User: The target is the phage major head subunit gpT-like protein from Verrucomicrobiaceae.

Target sequence: MSAIHKALIEAIVYLVVAEGSDDRKDDDVRALESVFAELGRATSNELDCLFAAVRAELKETQNPARVDALESIIDSLSD

Starting nanobody, numbered sequentially along the chain: QVQLQESGGGLVQPGGSLRLSCAASGTDTPAFYLGWYRQAPGKERELVASINRRGRTKYAESVEGRFTISRDNVKNTLYLQMNSLKPEDTAMYYCRDKVDNSWGQGTQVTVSS

Co-folded model of the target and the binder:
């Protein structure tokens, strides 16, 4: 898995699972929306690579919050 | 690569029930995140229900309370129990592995008097 894909995945997971004040939560949602907007412009090949990296991460973790975050990447980009 | 095969569709009267099955093969491990989708003529394909590897489910609002998604990890099989069927449920129903982005060929469900 490329370091770029790992870094992107960890940033998204952080934004999905982060806790904080109401202002912090609003900022995190806006950041997450911006990230997915840019990913929506990715080529099919780029998305295939990202999905492969997400699949690899799902095989490595049983943590429920992390699983939910990884699944949200798939839902946002494939639905 | 996961291979998916749906079965159990058919013609049923309004208010009736059907149970769809989707057999997954071509992998040594259980599929991680599975879903049922449907597509009515002239409409876009839509998510009906999904289930993750831990058994957590999500449902489209239009089917919640009437449909139940489940899975059998030993058989690597996904199920959709459809109760209280309505003409609006008429569609081709597809099984999908949401992580692999693998689709089955579909099974037709027709709800008509």
């Amino acid at each position: 898995m490329s370091a770029i894909h790992k870094a992107l995945i960890e940033a998204i997971v952080y934004l999905v699972v982060a806790e904080g004040s109401d202002d912090r939560k609003d900022d995190d949602v806006r950041a997450l929306e911006s990230v997915f907007a840019e990913l929506g412009r990715a080529t099919s090949n780029e998305l295939d690579c990202l999905f492969a990296a997400v699949r690899a991460e799902l095989k490595e973790t049983q943590n429920p919050a992390r699983v939910d975050a990884l699944e949200s990447i798939i839902d946002s980009l494939s639905d | 690569q996961v291979q998916l095969q749906e079965s159990g569709g058919g013609l049923v009267q309004p208010g009736g029930s059907l149970r769809l099955s989707c057999a997954a093969s071509g992998t040594d491990t259980p599929a991680f995140y599975l879903g049922w989708y449907r597509q009515a003529p002239g409409k876009e394909r839509e998510l009906v229900a999904s289930i993750n590897r831990r058994g957590r489910t999500k449902y489209a609002e239009s089917v919640e309370g009437r449909f139940t998604i489940s899975r059998d990890n030993v058989k690597n099989t996904l199920y959709l129990q459809m109760n209280s069927l309505k003409p609006e449920d008429t569609a081709m129903y597809y099984c999908r592995d949401k992580v692999d982005n693998s689709w089955g060929q579909g099974t037709q469900v027709t709800v008509s008097s």

Expert: All structures and binding effects here are computed predictions rather than measurements.

User: What does R53N/K58L/K98Y do to the nanobody?

Expert: It is predicted to diminish binding. Originally, binder R53 hydrogen-bonds to the backbone of target L58 and T61, both lysines pair with target D75, and K98 also reaches target D79. The variant cannot be placed reliably; losing positive charge beside an acidic surface may be why.

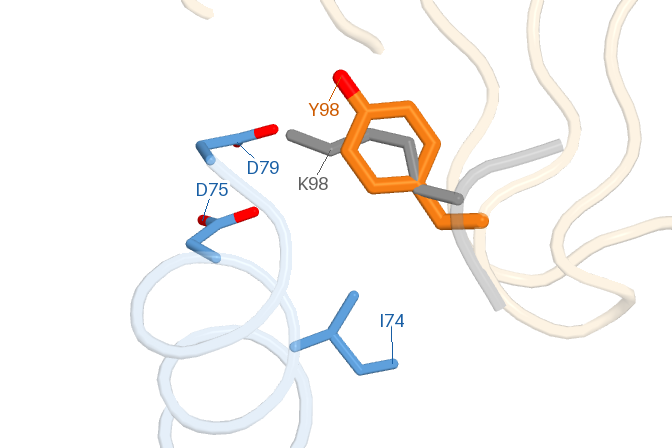
K98Y is overlaid on the earlier pose, with the old side chain gray, the new one orange, and target I74, D75 and D79 blue. Only one of the repeated predictions is pictured each time, with dashes for its possible hydrogen bonds; the description keeps to bonds found in a majority of the models.

User: What about R53S/R54S/K98L?

Expert: This comes out behind in the prediction. It replaces binder R53, K98 and also R54, which rests against target P64. No dependable binding arrangement emerges, and no single substitution can be blamed.

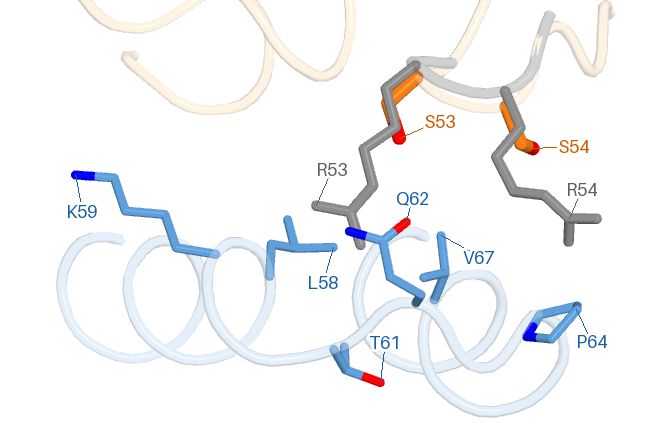
R53S/R54S is overlaid on the earlier pose near target L58, T61 and P64.

User: And N52S alone?

Expert: It is predicted to be harmful. Binder N52 lies against target E71 and hydrogen-bonds to it, whereas the serine variant's placement is uncertain. Serine may be too short to keep that bond.

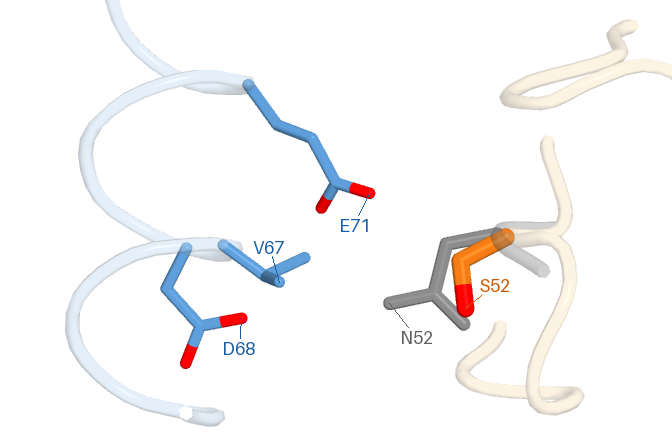
N52S is superimposed on the earlier pose beside target V67, D68 and E71.

User: How does N52K/R56Y/K98N fare?

Expert: The prediction puts it behind the starting sequence. It replaces the binder's N52 amide and removes the salt bridges from R56 to target D68 and from K98 to target D75 and D79. The model is too uncertain to show replacement contacts.

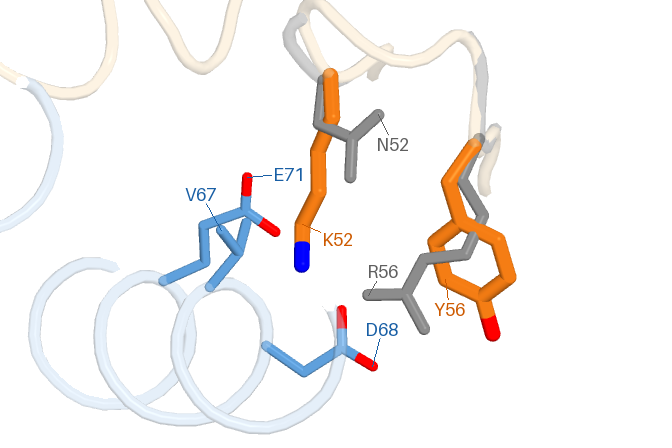
N52K/R56Y is overlaid on the earlier pose near target V67, D68 and E71.

User: What happens with F32H/Y33L/R56K?

Expert: It is predicted to boost binding greatly and becomes the parent sequence. In CDR1, F32 leans on target K59, while H32 instead meets target L58 and E71, hydrogen-bonding to the latter. L33 stays against target D75 but gives up tyrosine's hydrogen bond there and its E71 contact. K56 loses the salt bridge to target D68.

Elsewhere, binder Y37 settles against target D79, while N52 loses its packing against target E71, R53 its bond to target L58, and R54 its contact with target P64. Histidine may suit a spot that mixes nonpolar and acidic groups, but the gain belongs to the substitutions together.

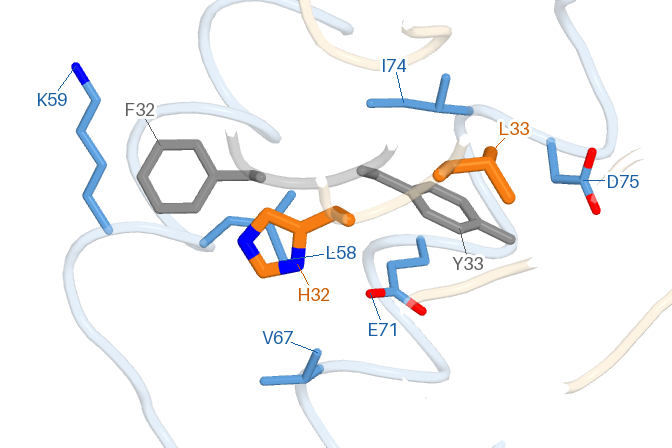
F32H/Y33L is shown with target L58, K59, E71 and D75.

User: What does K98L do on this parent sequence?

Expert: It is predicted to be harmless, with no clear gain, and is not kept. Leucine gives up the salt bridges to target D75 and D79 and only brushes R55, I74, D75 and S78. Binder Y37 and R96 also lose their bonds to target D79. New contacts may compensate: binder L33 meets target I74, and binder S50 and N52 hydrogen-bond to target D75 and D68, respectively.

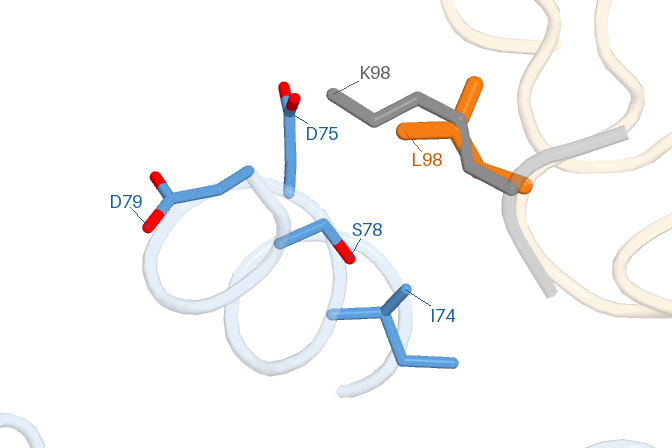
K98L is shown with target I74, D75, S78 and D79.

User: And V99N?

Expert: Predicted binding diminishes sharply. V99, in CDR3, nestles against target R55, L58 and I74, with a backbone hydrogen bond to R55. The asparagine variant has no reliable placement, suggesting that this patch prefers a nonpolar side chain.

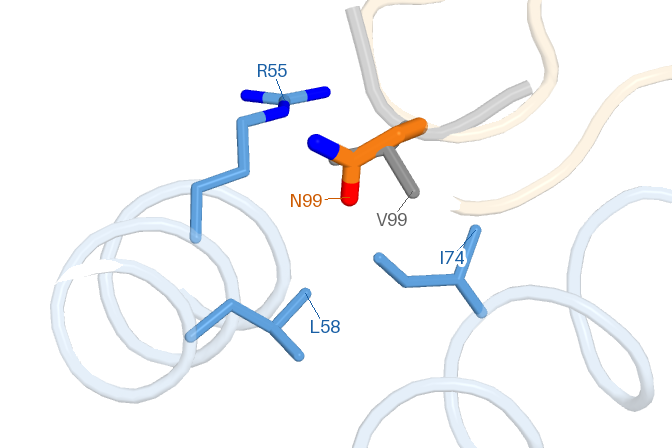
V99N is shown beside target R55, L58 and I74.

User: How about H32L/S50N/R53K?

Expert: That round comes out far behind in the prediction. Binder S50 and R53 only graze target D75 and E71, respectively, but H32 makes a hydrogen bond to E71 that leucine's side chain cannot. That loss is a plausible cause, though the variant's own contacts are unresolved.

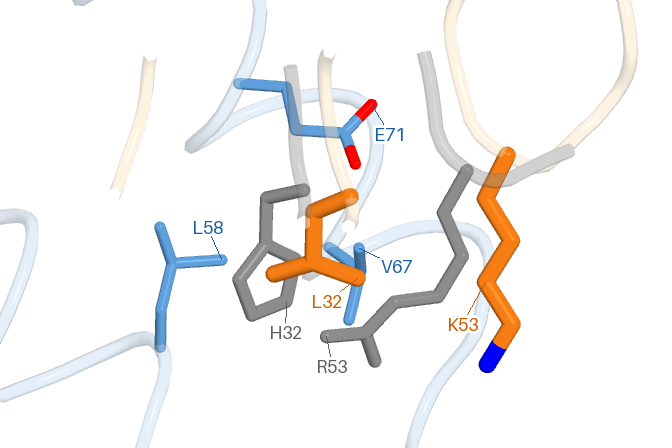
H32L/R53K is shown with target L58, V67 and E71.

User: What does H32G/N52S/K98Y do?

Expert: It is predicted to be very harmful. The binder loses the histidine and asparagine that bond to target E71, along with the lysine facing target D75 and D79, and finds no convincing fit. Glycine may also loosen CDR1.

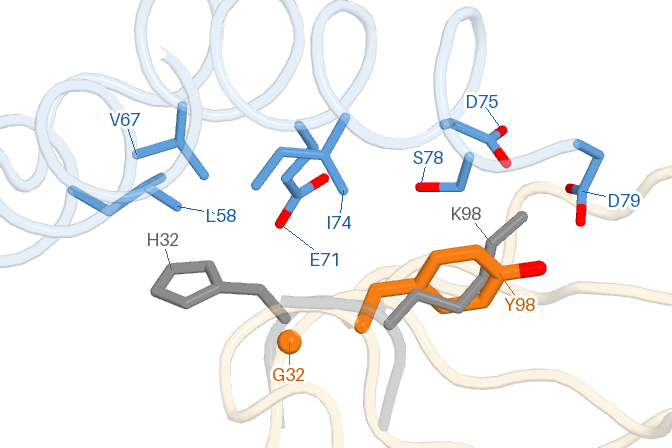
H32G/K98Y is overlaid on the earlier pose near target L58, E71, D75 and D79.

User: And L33V/K98Q/V99Y?

Expert: This is predicted to diminish binding greatly. It shortens binder L33 beside target D75, removes K98's charge, and puts a large ring where V99 meets target R55, L58 and I74. Crowding is possible, but the modeled arrangement is too doubtful to tell.

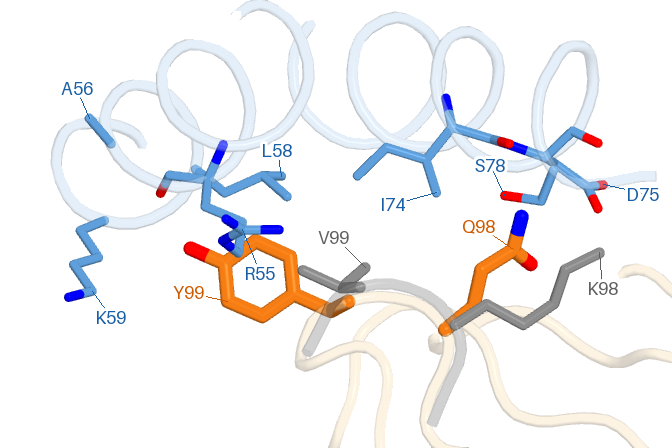
K98Q/V99Y is superimposed on the earlier pose beside target R55, L58, I74 and D75.

User: What about S50G/N52G/R54K?

Expert: It falls far behind in the prediction. K54 preserves arginine's salt bridge to target D68, but neither glycine keeps a lasting contact, so N52's hydrogen bond to target E71 disappears. Binder H32 also leaves target L58, although L33 gains contact with target E71 and I74. Keeping the charge at position 54 appears insufficient to offset the other changes in CDR2.

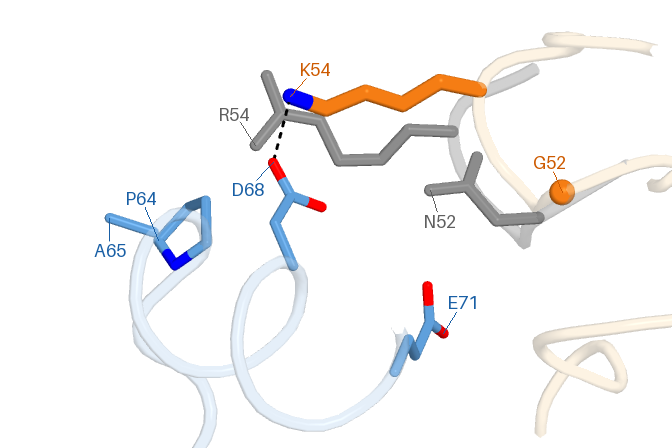
N52G/R54K is shown with target P64, D68 and E71.

User: How does N52T/R96W/D100L do?

Expert: It is predicted to be strongly harmful. In the parent sequence, N52 bonds to target E71, R96 pairs with target D79, and D100 skims target R55. The variant cannot be positioned with confidence, so the individual effects remain unclear.

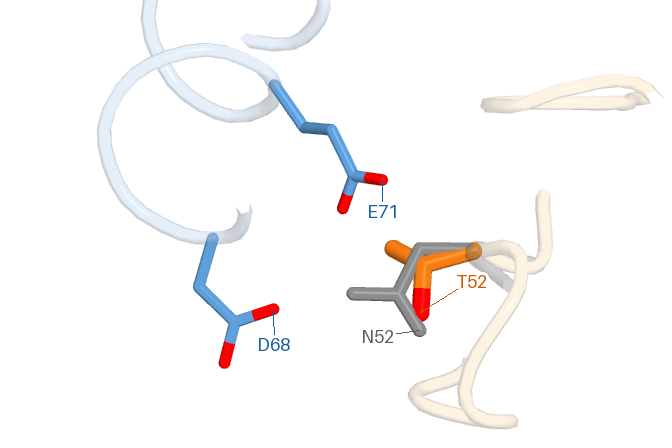
N52T is overlaid on the earlier pose beside target D68 and E71.

User: What about R53S/K56R/D100E?

Expert: This comes out ahead in the prediction and becomes the parent sequence. Where R53 only grazes target E71, S53 hydrogen-bonds to it through both backbone and side chain. Restored R56 forms a salt bridge to target D68 that K56 lacks, while E100, like D100, hardly meets target R55. Binder L33 also gains target I74, and N52 bonds to target D68. The richer CDR2 network plausibly explains the gain, though no substitution is isolated.

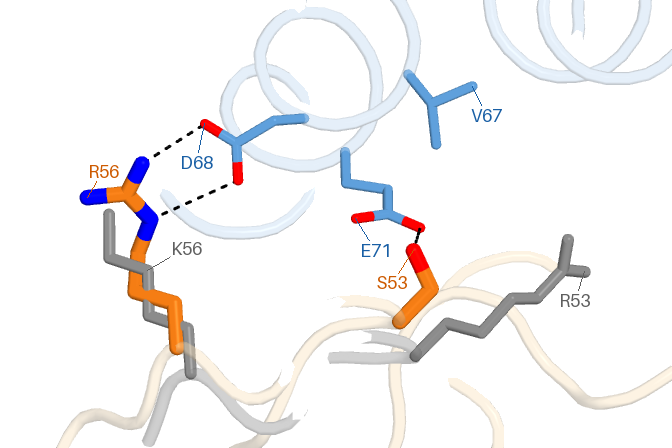
R53S/K56R is shown with target V67, D68 and E71.

User: And R54K/R96K/V99T?

Expert: Predicted binding diminishes steeply. K54 still touches target D68 but no longer P64, and K96 loses the salt bridge to target D79. T99 retains contact with target R55, but loses valine's backbone bond and its contacts with target L58 and I74. A new salt bridge from binder E100 to target R55 does not compensate. As with V99N, polarity at position 99 may be costly.

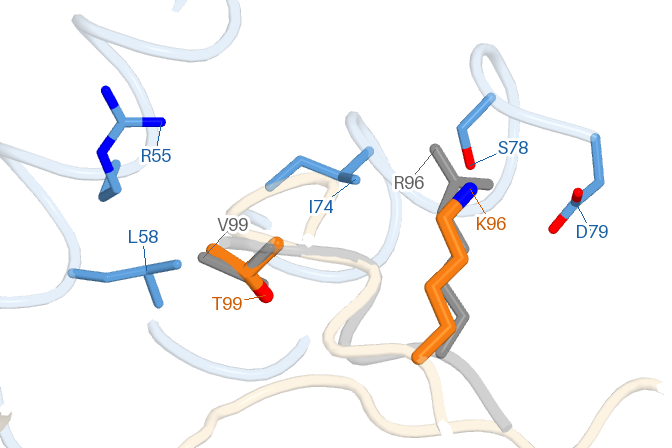
R96K/V99T is shown with target R55, L58, I74 and D79.

User: What does L33Y/N52G/R54G do?

Expert: It is predicted to be very harmful. Tyrosine adds bulk where L33 meets target I74 and D75, while the glycines remove N52's bonds to target D68 and E71 and R54's contact with target P64 and D68. No trustworthy arrangement emerges.

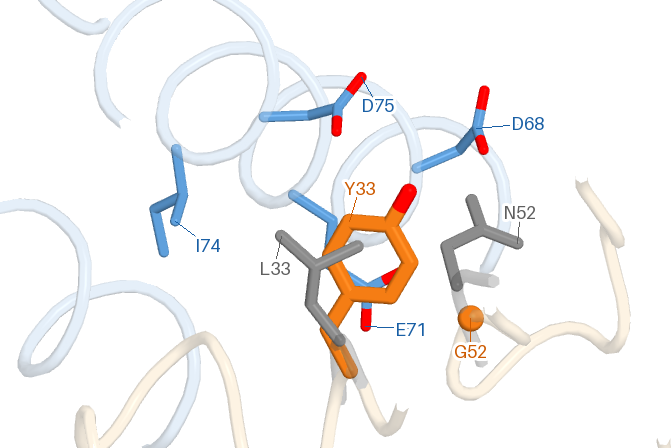
L33Y/N52G is overlaid on the earlier pose near target D68, E71, I74 and D75.

User: And L33R alone?

Expert: The prediction places it far behind. Leucine sits against target I74 and D75, whereas the arginine variant has no settled placement. Despite the nearby acids, this position seems to suit a compact nonpolar side chain better than a long charged one.

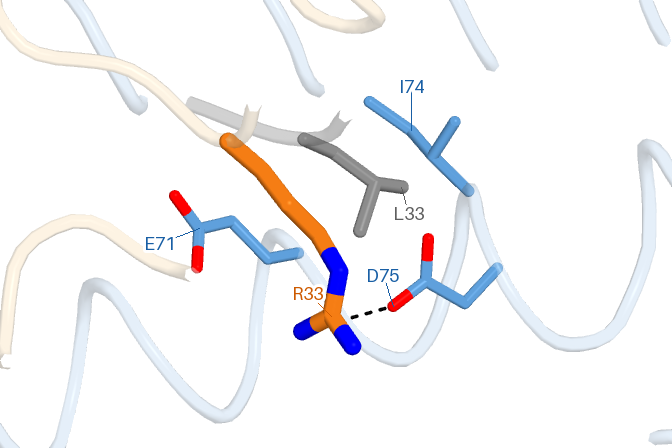
L33R is shown beside target E71, I74 and D75.

User: What does K98L do on the current parent sequence?

Expert: Here it is predicted to be helpful, and it is kept. Leucine again gives up the salt bridges to target D75 and D79, only brushing I74 and S78, and binder Y37 and R96 again lose their bonds to D79. This time, binder R56 gains a salt bridge to target D75, and binder K58 bonds to the backbone of target S78. The benefit may be indirect, with R56 taking over at D75; the earlier K98L variant that made no difference has lysine at position 56.

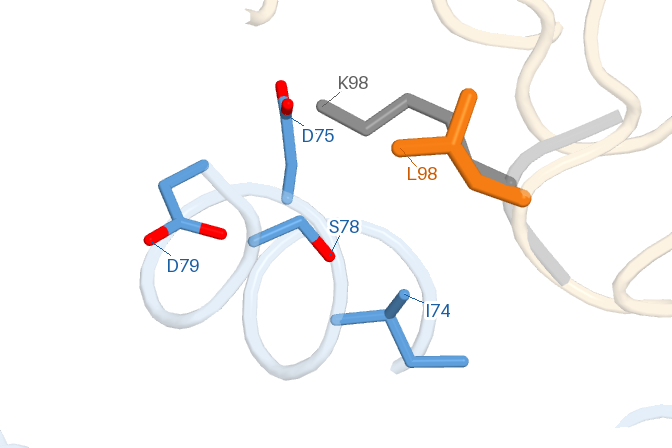
K98L is shown beside target I74, D75, S78 and D79.

User: Which design is best overall, and what does this target want?

Expert: The best carries F32H/Y33L/R53S/K98L/D100E. It comes out far ahead of the start in the prediction, with moderate confidence in its modeled interface.

Final sequence: QVQLQESGGGLVQPGGSLRLSCAASGTDTPAHLLGWYRQAPGKERELVASINSRGRTKYAESVEGRFTISRDNVKNTLYLQMNSLKPEDTAMYYCRDLVENSWGQGTQVTVSS

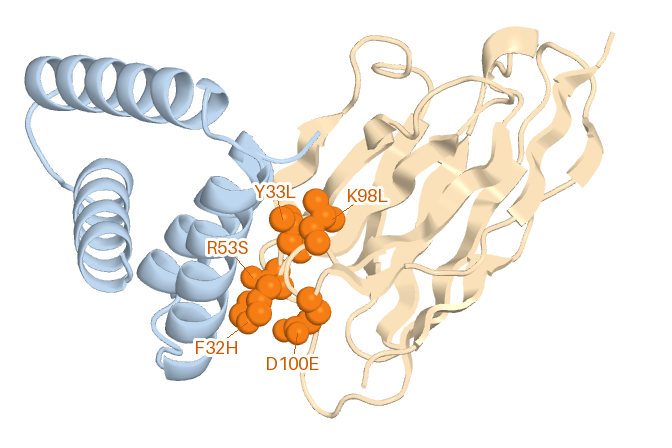
The final complex shows the target in pale blue and the binder in pale orange, with side chains that differ from the start as orange spheres.

The predictions favor hydrogen-bonding and positive side chains along the target's acidic helix. Binder H32, N52 and S53 bond to target E71, N52 and R56 engage target D68, and S50, R56 and K58 engage target D75. Beside this network, they favor compact nonpolar side chains: V99 against target R55, L58 and I74, and L33 against target I74 and D75. Framework Y37 and L47 rest against target D79.

Single substitutions argue against serine at binder position 52, asparagine at 99 and arginine at 33. Positive charge is not favored everywhere near the acids: leucine is predicted to beat lysine at position 98, but only in the sequence that already carries S53, R56 and E100.